Q: What is the target?

A: It is a PqqD family protein of the HPr-rel-A system, from Nitrosomonas, or possibly one domain of that protein.

Q: Where is its binding site?

A: The site spans strands, nearby loops and helices, and mixes hydrophobic and charged side chains. Every structure and binding effect described here is computed, not measured.

Q: We begin with an 82-residue minibinder and these sequences.

Target: MIWVNNLISGFDGIYWYPNSSLLRIEEWDGEFTVFQPESGKTHFLNEMGLRILTVLDRSPATLEAICQELSAYFSLQLDAQFPGQIIRTLQRYEALGLITRVKENE

Starting binder: SSARVAGLSEEQAEEAAKFMFSEATLDRIVSQFDAEKAEIIREARKELLASGLSDREKLSRFEEVIDEADGGKGNIIFDFYL

Co-folded model of the target and the binder:
């Protein structure tokens, strides 16, 4: 079992960059698919999951900035667990090749 | 896949199952398949919803059915977590 202690504090200074310039996005009945031509993968996303990619395509961002954009766009109240939900999605997207992290001071 | 599903909390699994098994999601999934495979997916969904399986088990089994219908390639990915 692998755990990352202090998960939230470990993301200071990390910016997320998109690979979405190669992605094909389609909307259907309030749902979304994202096709990665290089891998042949089709991702089924909800609107919030797609919005993360859209935010990063506009400007690379930190976890905190992404959370603020999502909270504003969806009119959500930030709670203590929201950043943890978002970072798990970012880590998933990174593993799938949709985004890349860059540490600012290195 | 099933490693991703196993890492979900019970609340996350419940929420993912609500989205994964909704009618809108079914329509989107089956639109990618011919009628024969679409029917296989529809019948599997019906049986999973009628089962006594946990939300995690239902998610994992349904993803397997869909992947097998697509040739077992791991190319259809569900990311409903938020």
């Amino acid at each position: 079992m692998i755990w990352v202690n202090n998960l939230i504090s470990g993301f200071d200074g990390i910016y997320w960059y998109p690979n979405s310039s190669l992605l094909r996005i389609e909307e259907w009945d309030g749902e979304f698919t994202v096709f990665q031509p290089e891998s042949g993968k089709t991702h089924f996303l909800n609107e919030m999951g797609l919005r993360i990619l859209t935010v990063l395509d506009r400007s690379p961002a930190t976890l905190e900035a992404i959370c603020q954009e999502l909270s504003a766009y969806f009119s959500l109240q930030l709670d203590a667990q929201f950043p943890g939900q978002i970072i798990r999605t970012l880590q998933r997207y990174e593993a799938l090749g949709l985004i890349t992290r860059v540490k600012e001071n290195e | 896949s099933s490693a991703r599903v196993a890492g979900l909390s019970e609340e996350q699994a419940e929420e993912a199952a609500k989205f994964m098994f909704s009618e809108a999601t079914l329509d989107r999934i089956v639109s990618q398949f011919d009628a024969e495979k679409a029917e296989i997916i529809r019948e599997a969904r019906k049986e999973l919803l009628a089962s006594g399986l946990s939300d995690r088990e239902k998610l994992s089994r349904f993803e397997e059915v869909i992947d097998e219908a697509d040739g077992g390639k791991g190319n259809i990915i569900f990311d409903f977590y938020l």

How do they meet?

A: The binder's strand pairs with the target's backbone at Thr42 and Phe44, and its third helix lies across Trp28, Glu31, Thr33 and Phe44. Each step is compared with the baseline, the best design so far.

Q: The first replacement is I29W. Binder Ile29, in the third helix, rests against target Phe44. Is the variant predicted to bind worse than the baseline?

A: Yes, far worse. It cannot be placed reliably on the target. Tryptophan probably needs more room than this spot offers.

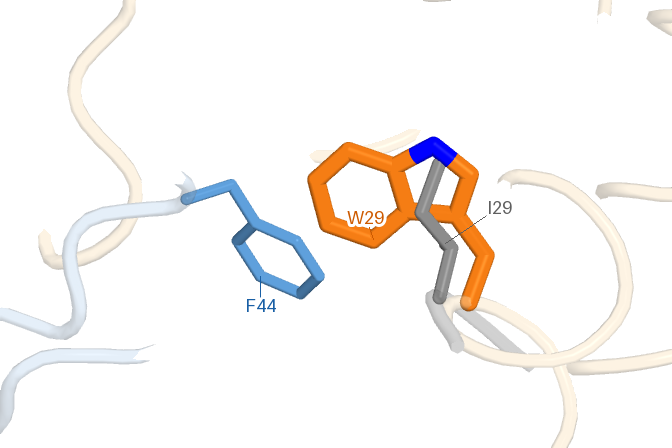
I29W overlaid on the baseline pose near target Phe44, with the old side chain gray, the new one orange and target residues blue. The close-ups each come from a single predicted structure, whose polar contacts are dashed; the discussion ignores those that don't recur across predictions.

Q: Binder Thr25, in the same helix, hydrogen-bonds to target Glu31 through both backbone and side chain. Say whether T25K raises predicted binding.

A: It doesn't; it lowers it. Lysine forms a salt bridge with Glu31 and reaches Phe44, but the hydrogen bonds go, and binder Phe19 loses Glu31. A flexible charge pair seems a poor trade for that short-range anchoring.

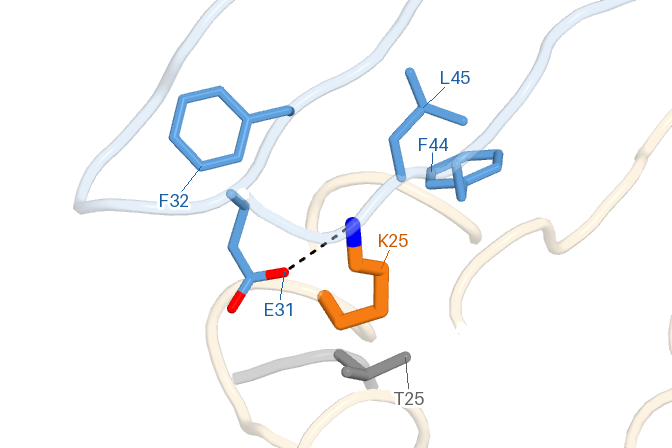
T25K with target Glu31 and Phe44.

Q: Binder Gly74, in a loop, makes a backbone hydrogen bond to target Lys41. If G74F were built, would it be expected to beat the baseline?

A: Probably not; it would fall far short. No dependable binding arrangement emerges. Glycine allows backbone angles that other residues resist, and the approach to the strand may need them.

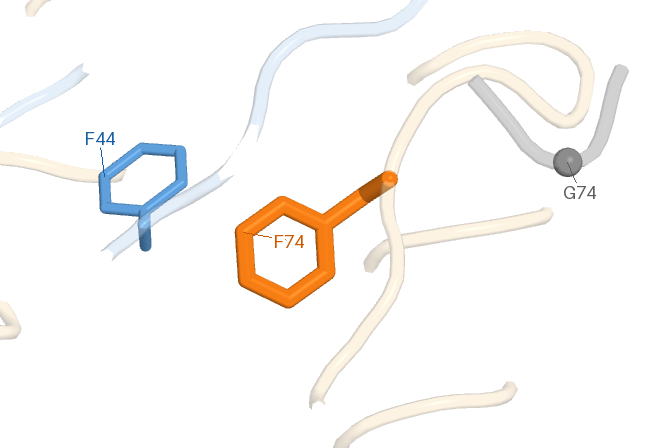
G74F overlaid on the baseline pose, with target Phe44.

Q: Binder Phe80, just past the strand, leans on target Phe44. Is F80Y computed to bind worse than the baseline?

A: Yes, worse. Tyrosine keeps no consistent contact with the target. Its hydroxyl may favor a position that draws the ring away from Phe44.

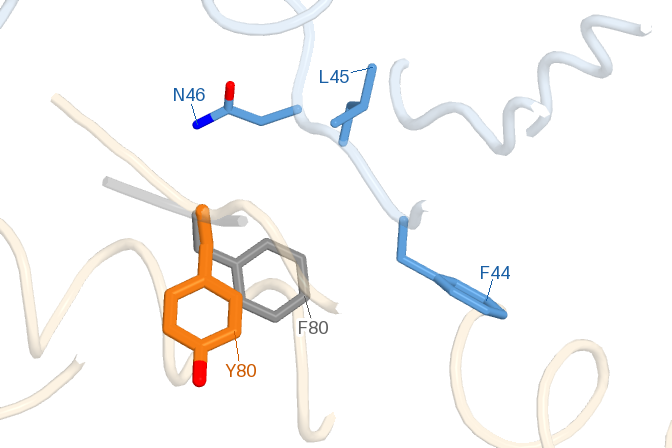
F80Y with target Phe44, Leu45 and Asn46.

Q: Binder Asp79, in the strand, pairs with the backbone of target Phe44, touches Leu45 and Tyr93, and forms a salt bridge with Arg92. Does D79T raise predicted binding?

A: It doesn't; it lowers it. Threonine keeps the pairing and packing and adds a hydrogen bond to target His43, while several contacts shift elsewhere. Being neutral, it loses the salt bridge, which is the likely cost.

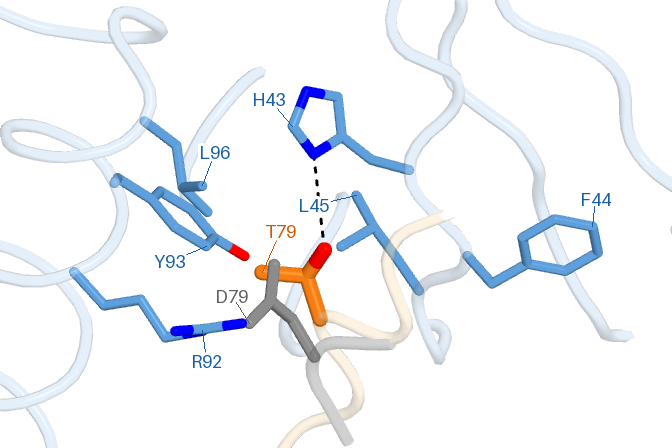
D79T with target His43, Phe44, Leu45, Arg92 and Tyr93.

Q: Next door, binder Phe78 sits against target Phe44. Would F78K be expected to outdo the baseline?

A: Probably not; it would fall well short. The modelled placement becomes uncertain. Lysine presumably removes an aromatic partner for Phe44 and brings charge into a hydrophobic cluster.

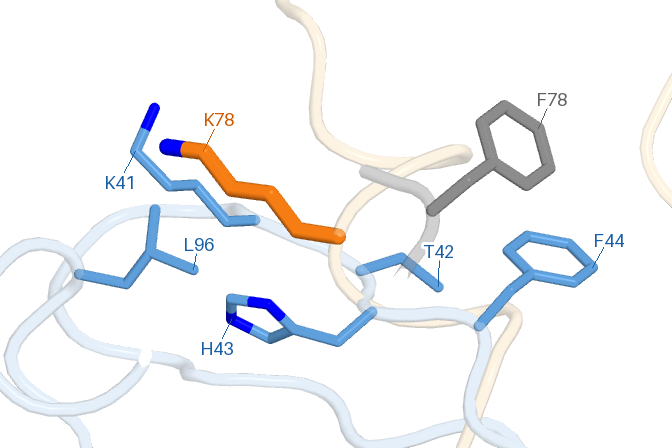
F78K overlaid on the baseline pose, with target Thr42, His43 and Phe44.

Q: Binder Arg28, in the third helix, contacts target Trp28, Thr33 and Phe44 and hydrogen-bonds to Thr33. Is R28W a worse binder in the predictions?

A: Yes, worse. There is no trustworthy pose from which to read contacts, but the broad double ring may not fit where arginine does.

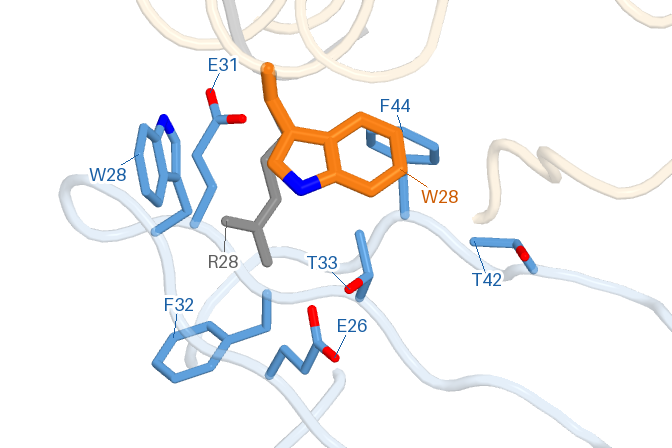
R28W overlaid on the baseline pose, with target Trp28, Thr33 and Phe44.

Q: R28Y replaces that same arginine between target Trp28, Thr33 and Phe44. Say whether it improves computed binding.

A: It doesn't; it lowers it sharply. Again the pose is unreliable. A rigid ring tipped with a hydroxyl may be hard to accommodate, though that is conjecture.

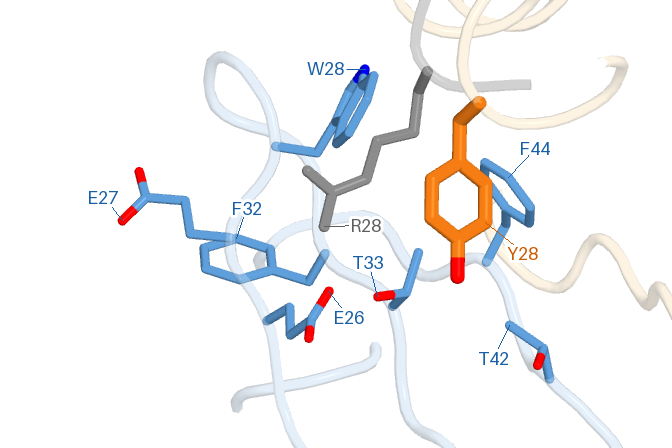
R28Y with target Glu26, Trp28, Thr33 and Phe44.

Q: F80G removes the binder ring that leans on target Phe44. If built, would it be predicted to beat the baseline?

A: Probably not; it would fall short. Glycine gains a backbone hydrogen bond with target Asn46, but binder Asp79 loses Arg92 and Tyr93. Both replacements here give up the Phe44 contact, suggesting that it steadies this end of the strand.

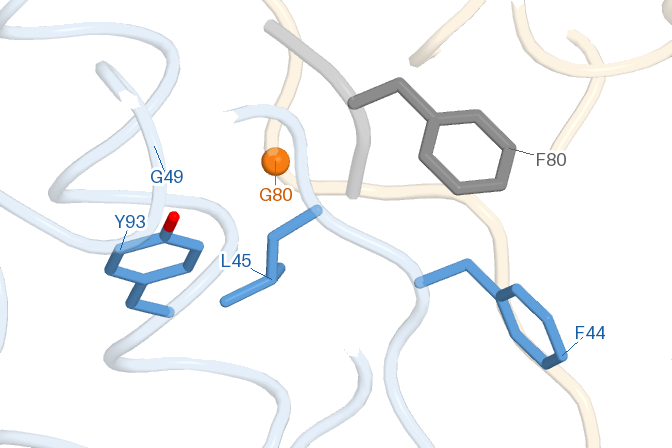
F80G, with the earlier binder overlaid on the new pose, near target Phe44, Leu45 and Tyr93.

Q: Binder Gln32, in the third helix, only grazes target Thr42 and Phe44. Is Q32L predicted to bind worse than the baseline?

A: No, it's better, and it becomes the baseline. Leucine settles against Phe44, although binder Asp79 loses touch with target Tyr93. A nonpolar side chain probably covers the ring better than an amide does.

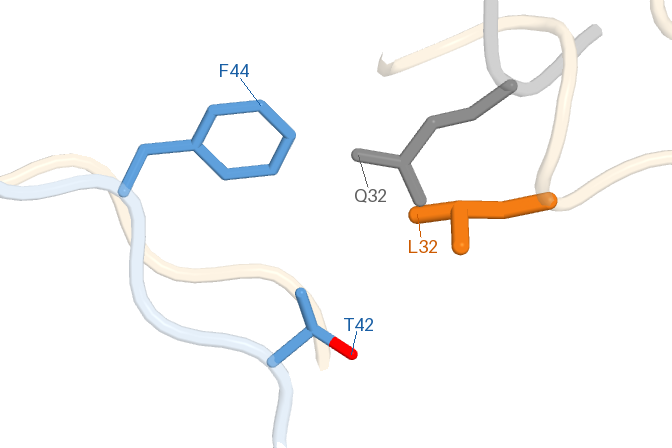
Q32L with target Thr42 and Phe44.

Q: Binder Arg28 still lies against target Trp28, Thr33 and Phe44. Does R28L strengthen modelled binding?

A: It doesn't; it weakens it. Leucine keeps Thr33 and Phe44 but loses target Trp28 and the hydrogen bond to Thr33. It seems too short to span the patch.

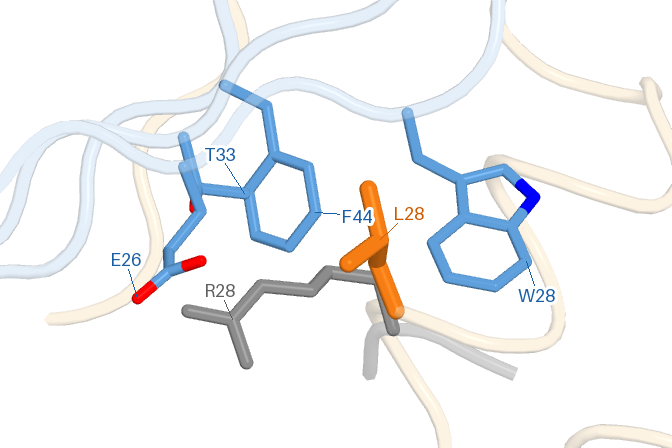
R28L with target Trp28, Thr33 and Phe44.

Q: R28W comes up again, now alongside binder Leu32, replacing the arginine that spans those three target residues. Would it be expected to beat this baseline?

A: Probably not; it would fall far short. Its position on the target remains unresolved. Tryptophan fares poorly in both backgrounds, consistent with excess bulk.

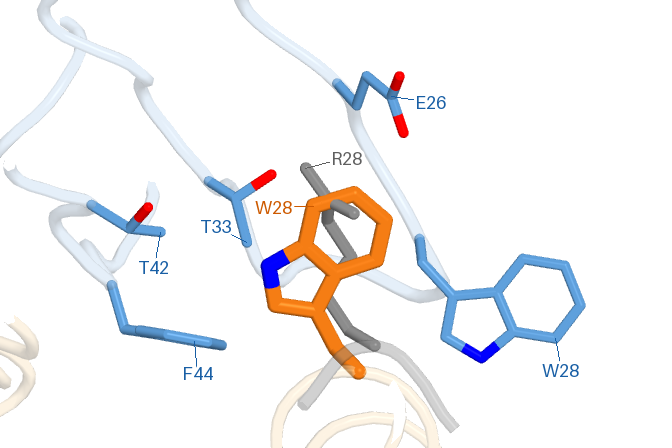
R28W with target Glu26, Trp28, Thr33 and Phe44.

Q: Binder Asn75, in the loop before the strand, touches target Gly40 and Lys41, hydrogen-bonds to Lys41, and pairs with the Thr42 backbone. Is N75L computed to be worse?

A: Yes, worse. Leucine keeps the pairing and still touches Lys41, but loses that hydrogen bond and the Gly40 contact. Despite added contacts at binder Asp79 and Phe80, this edge appears to prefer a polar side chain.

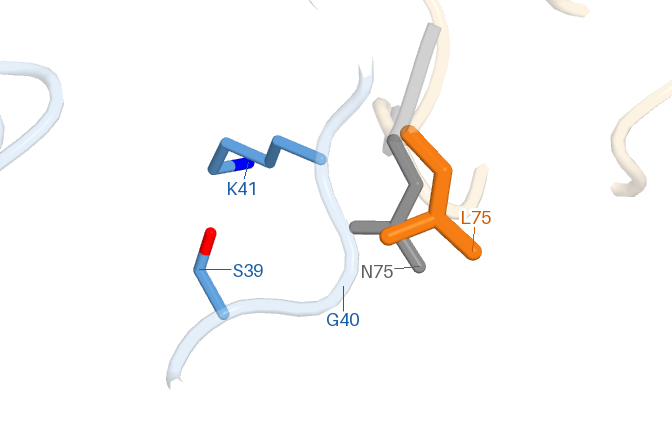
N75L with target Ser39, Gly40 and Lys41.

Q: Binder Phe19, in the second helix, rests on target Glu31. Say whether F19Q raises predicted binding.

A: It does, and the baseline now carries Gln19 with Leu32. Glutamine lies against target Asn46, which binder Phe80 also reaches. An amide plausibly suits these polar surroundings better than a hydrophobic ring.

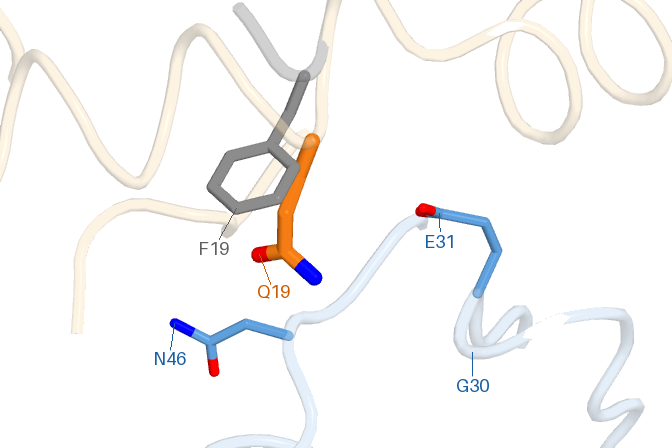
F19Q with target Glu31 and Asn46.

Q: Binder Arg4, in the first helix, touches target Arg92, putting two positive charges close together. If R4I were built, would it be expected to beat the baseline?

A: Most likely, yes, so it is carried forward. Isoleucine keeps the contact with Arg92 without the charge. Relief of repulsion probably outweighs the loss of a backbone hydrogen bond between binder Phe80 and target Asn46.

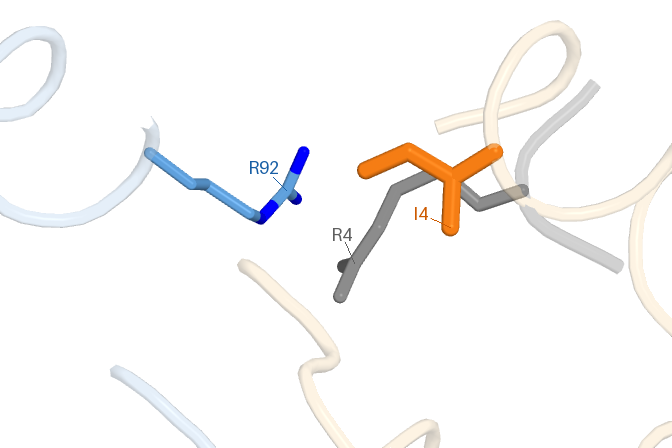
R4I with target Arg92.

Q: In this baseline, binder Gln19 only brushes target Glu31, Leu45 and Asn46. Is Q19H predicted to bind worse?

A: No, it's better, and His19 joins the baseline. Histidine hydrogen-bonds to Glu31 and fits against both Glu31 and Asn46. Binder Thr25 loses a hydrogen bond to Glu31 but gains Phe44, while binder Leu32 reaches target Thr42. The imidazole seems to combine a ring's packing with the polarity this spot favors.

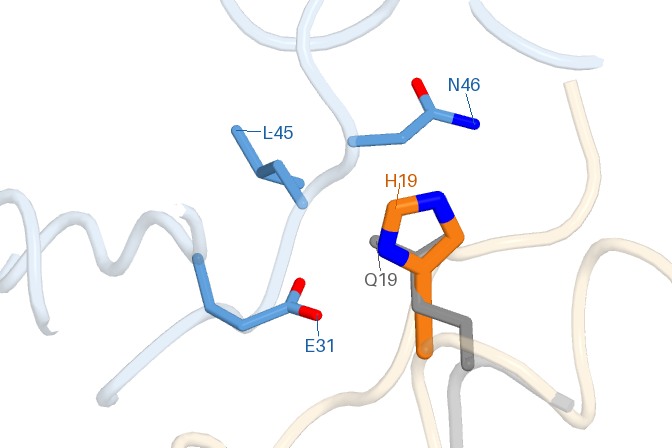
Q19H with target Glu31, Leu45 and Asn46.

Q: Binder Asp27, in the third helix, lies against target Trp28. Does D27M raise computed binding?

A: It doesn't; binding is about flat, and Asp27 stays. Methionine touches the same tryptophan and adds no other partner, so extra hydrophobicity apparently buys little here.

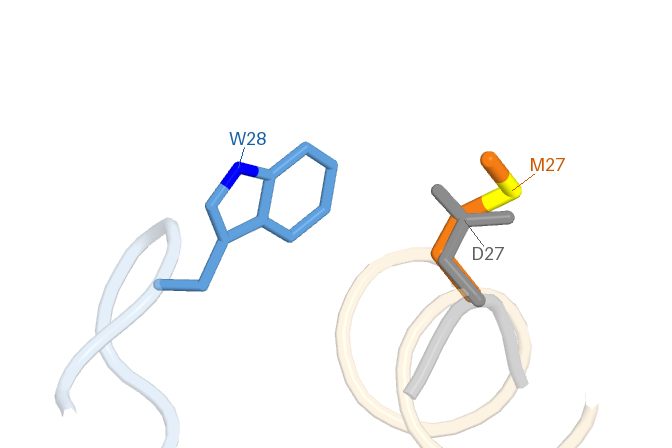
D27M with target Trp28.

Q: Binder Arg28 now has a salt bridge with target Glu26 and contacts Trp28, Thr33 and Phe44. Would R28F be expected to beat the baseline?

A: Probably not; they'd be about even, so arginine stays. Phenylalanine loses the salt bridge but touches all four residues, plus target Glu31. Broad packing may compensate, so charge seems dispensable here. The contacts don't explain why tyrosine does so much worse, and it is assessed in a different background.

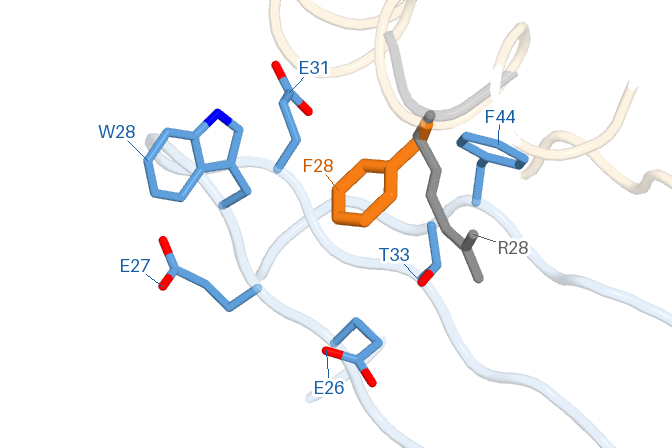
R28F with target Glu26, Trp28, Glu31, Thr33 and Phe44.

Q: Which design is best overall?

A: The one with R4I+F19H+Q32L relative to the start, with His19 reached by way of glutamine. It is predicted to bind far better than the starting design, and its interface is modelled with confidence.

Final binder: SSAIVAGLSEEQAEEAAKHMFSEATLDRIVSLFDAEKAEIIREARKELLASGLSDREKLSRFEEVIDEADGGKGNIIFDFYL

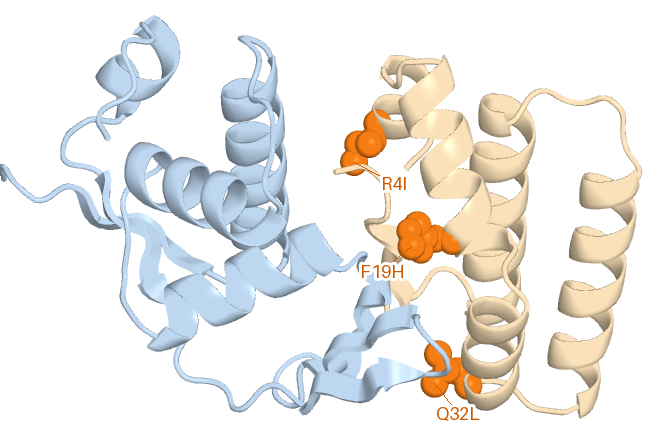
The final complex, with the target pale blue, the binder pale orange and side chains that differ from the start as orange spheres.

Q: What does this target want from a binder?

A: The predictions favor a strand paired with target Thr42 and Phe44, and a snug hydrophobic cluster around the Phe44 ring, built from binder Ile29, Leu32, Ile76, Phe78 and Phe80. Binder Ile77 and Leu82 extend the packing to the target's helices, though no replacement probes them.

Around that core, they favor binder Gly74 and a polar Asn75 leading into the strand, a small hydrogen-bonding residue at 25, and histidine at 19 between target Glu31 and Asn46. Target Arg92 is best met by an acid at binder position 79 and an uncharged side chain at 4. Binder position 28 needs to span target Trp28, Thr33 and Phe44, as arginine and phenylalanine do, while 27 accepts aspartate or methionine.

They disfavor tryptophan at binder position 28 or 29, tyrosine or leucine at 28, bulk at 74, lysine at 25 or 78, and any change that pulls the ring at 80 away from target Phe44.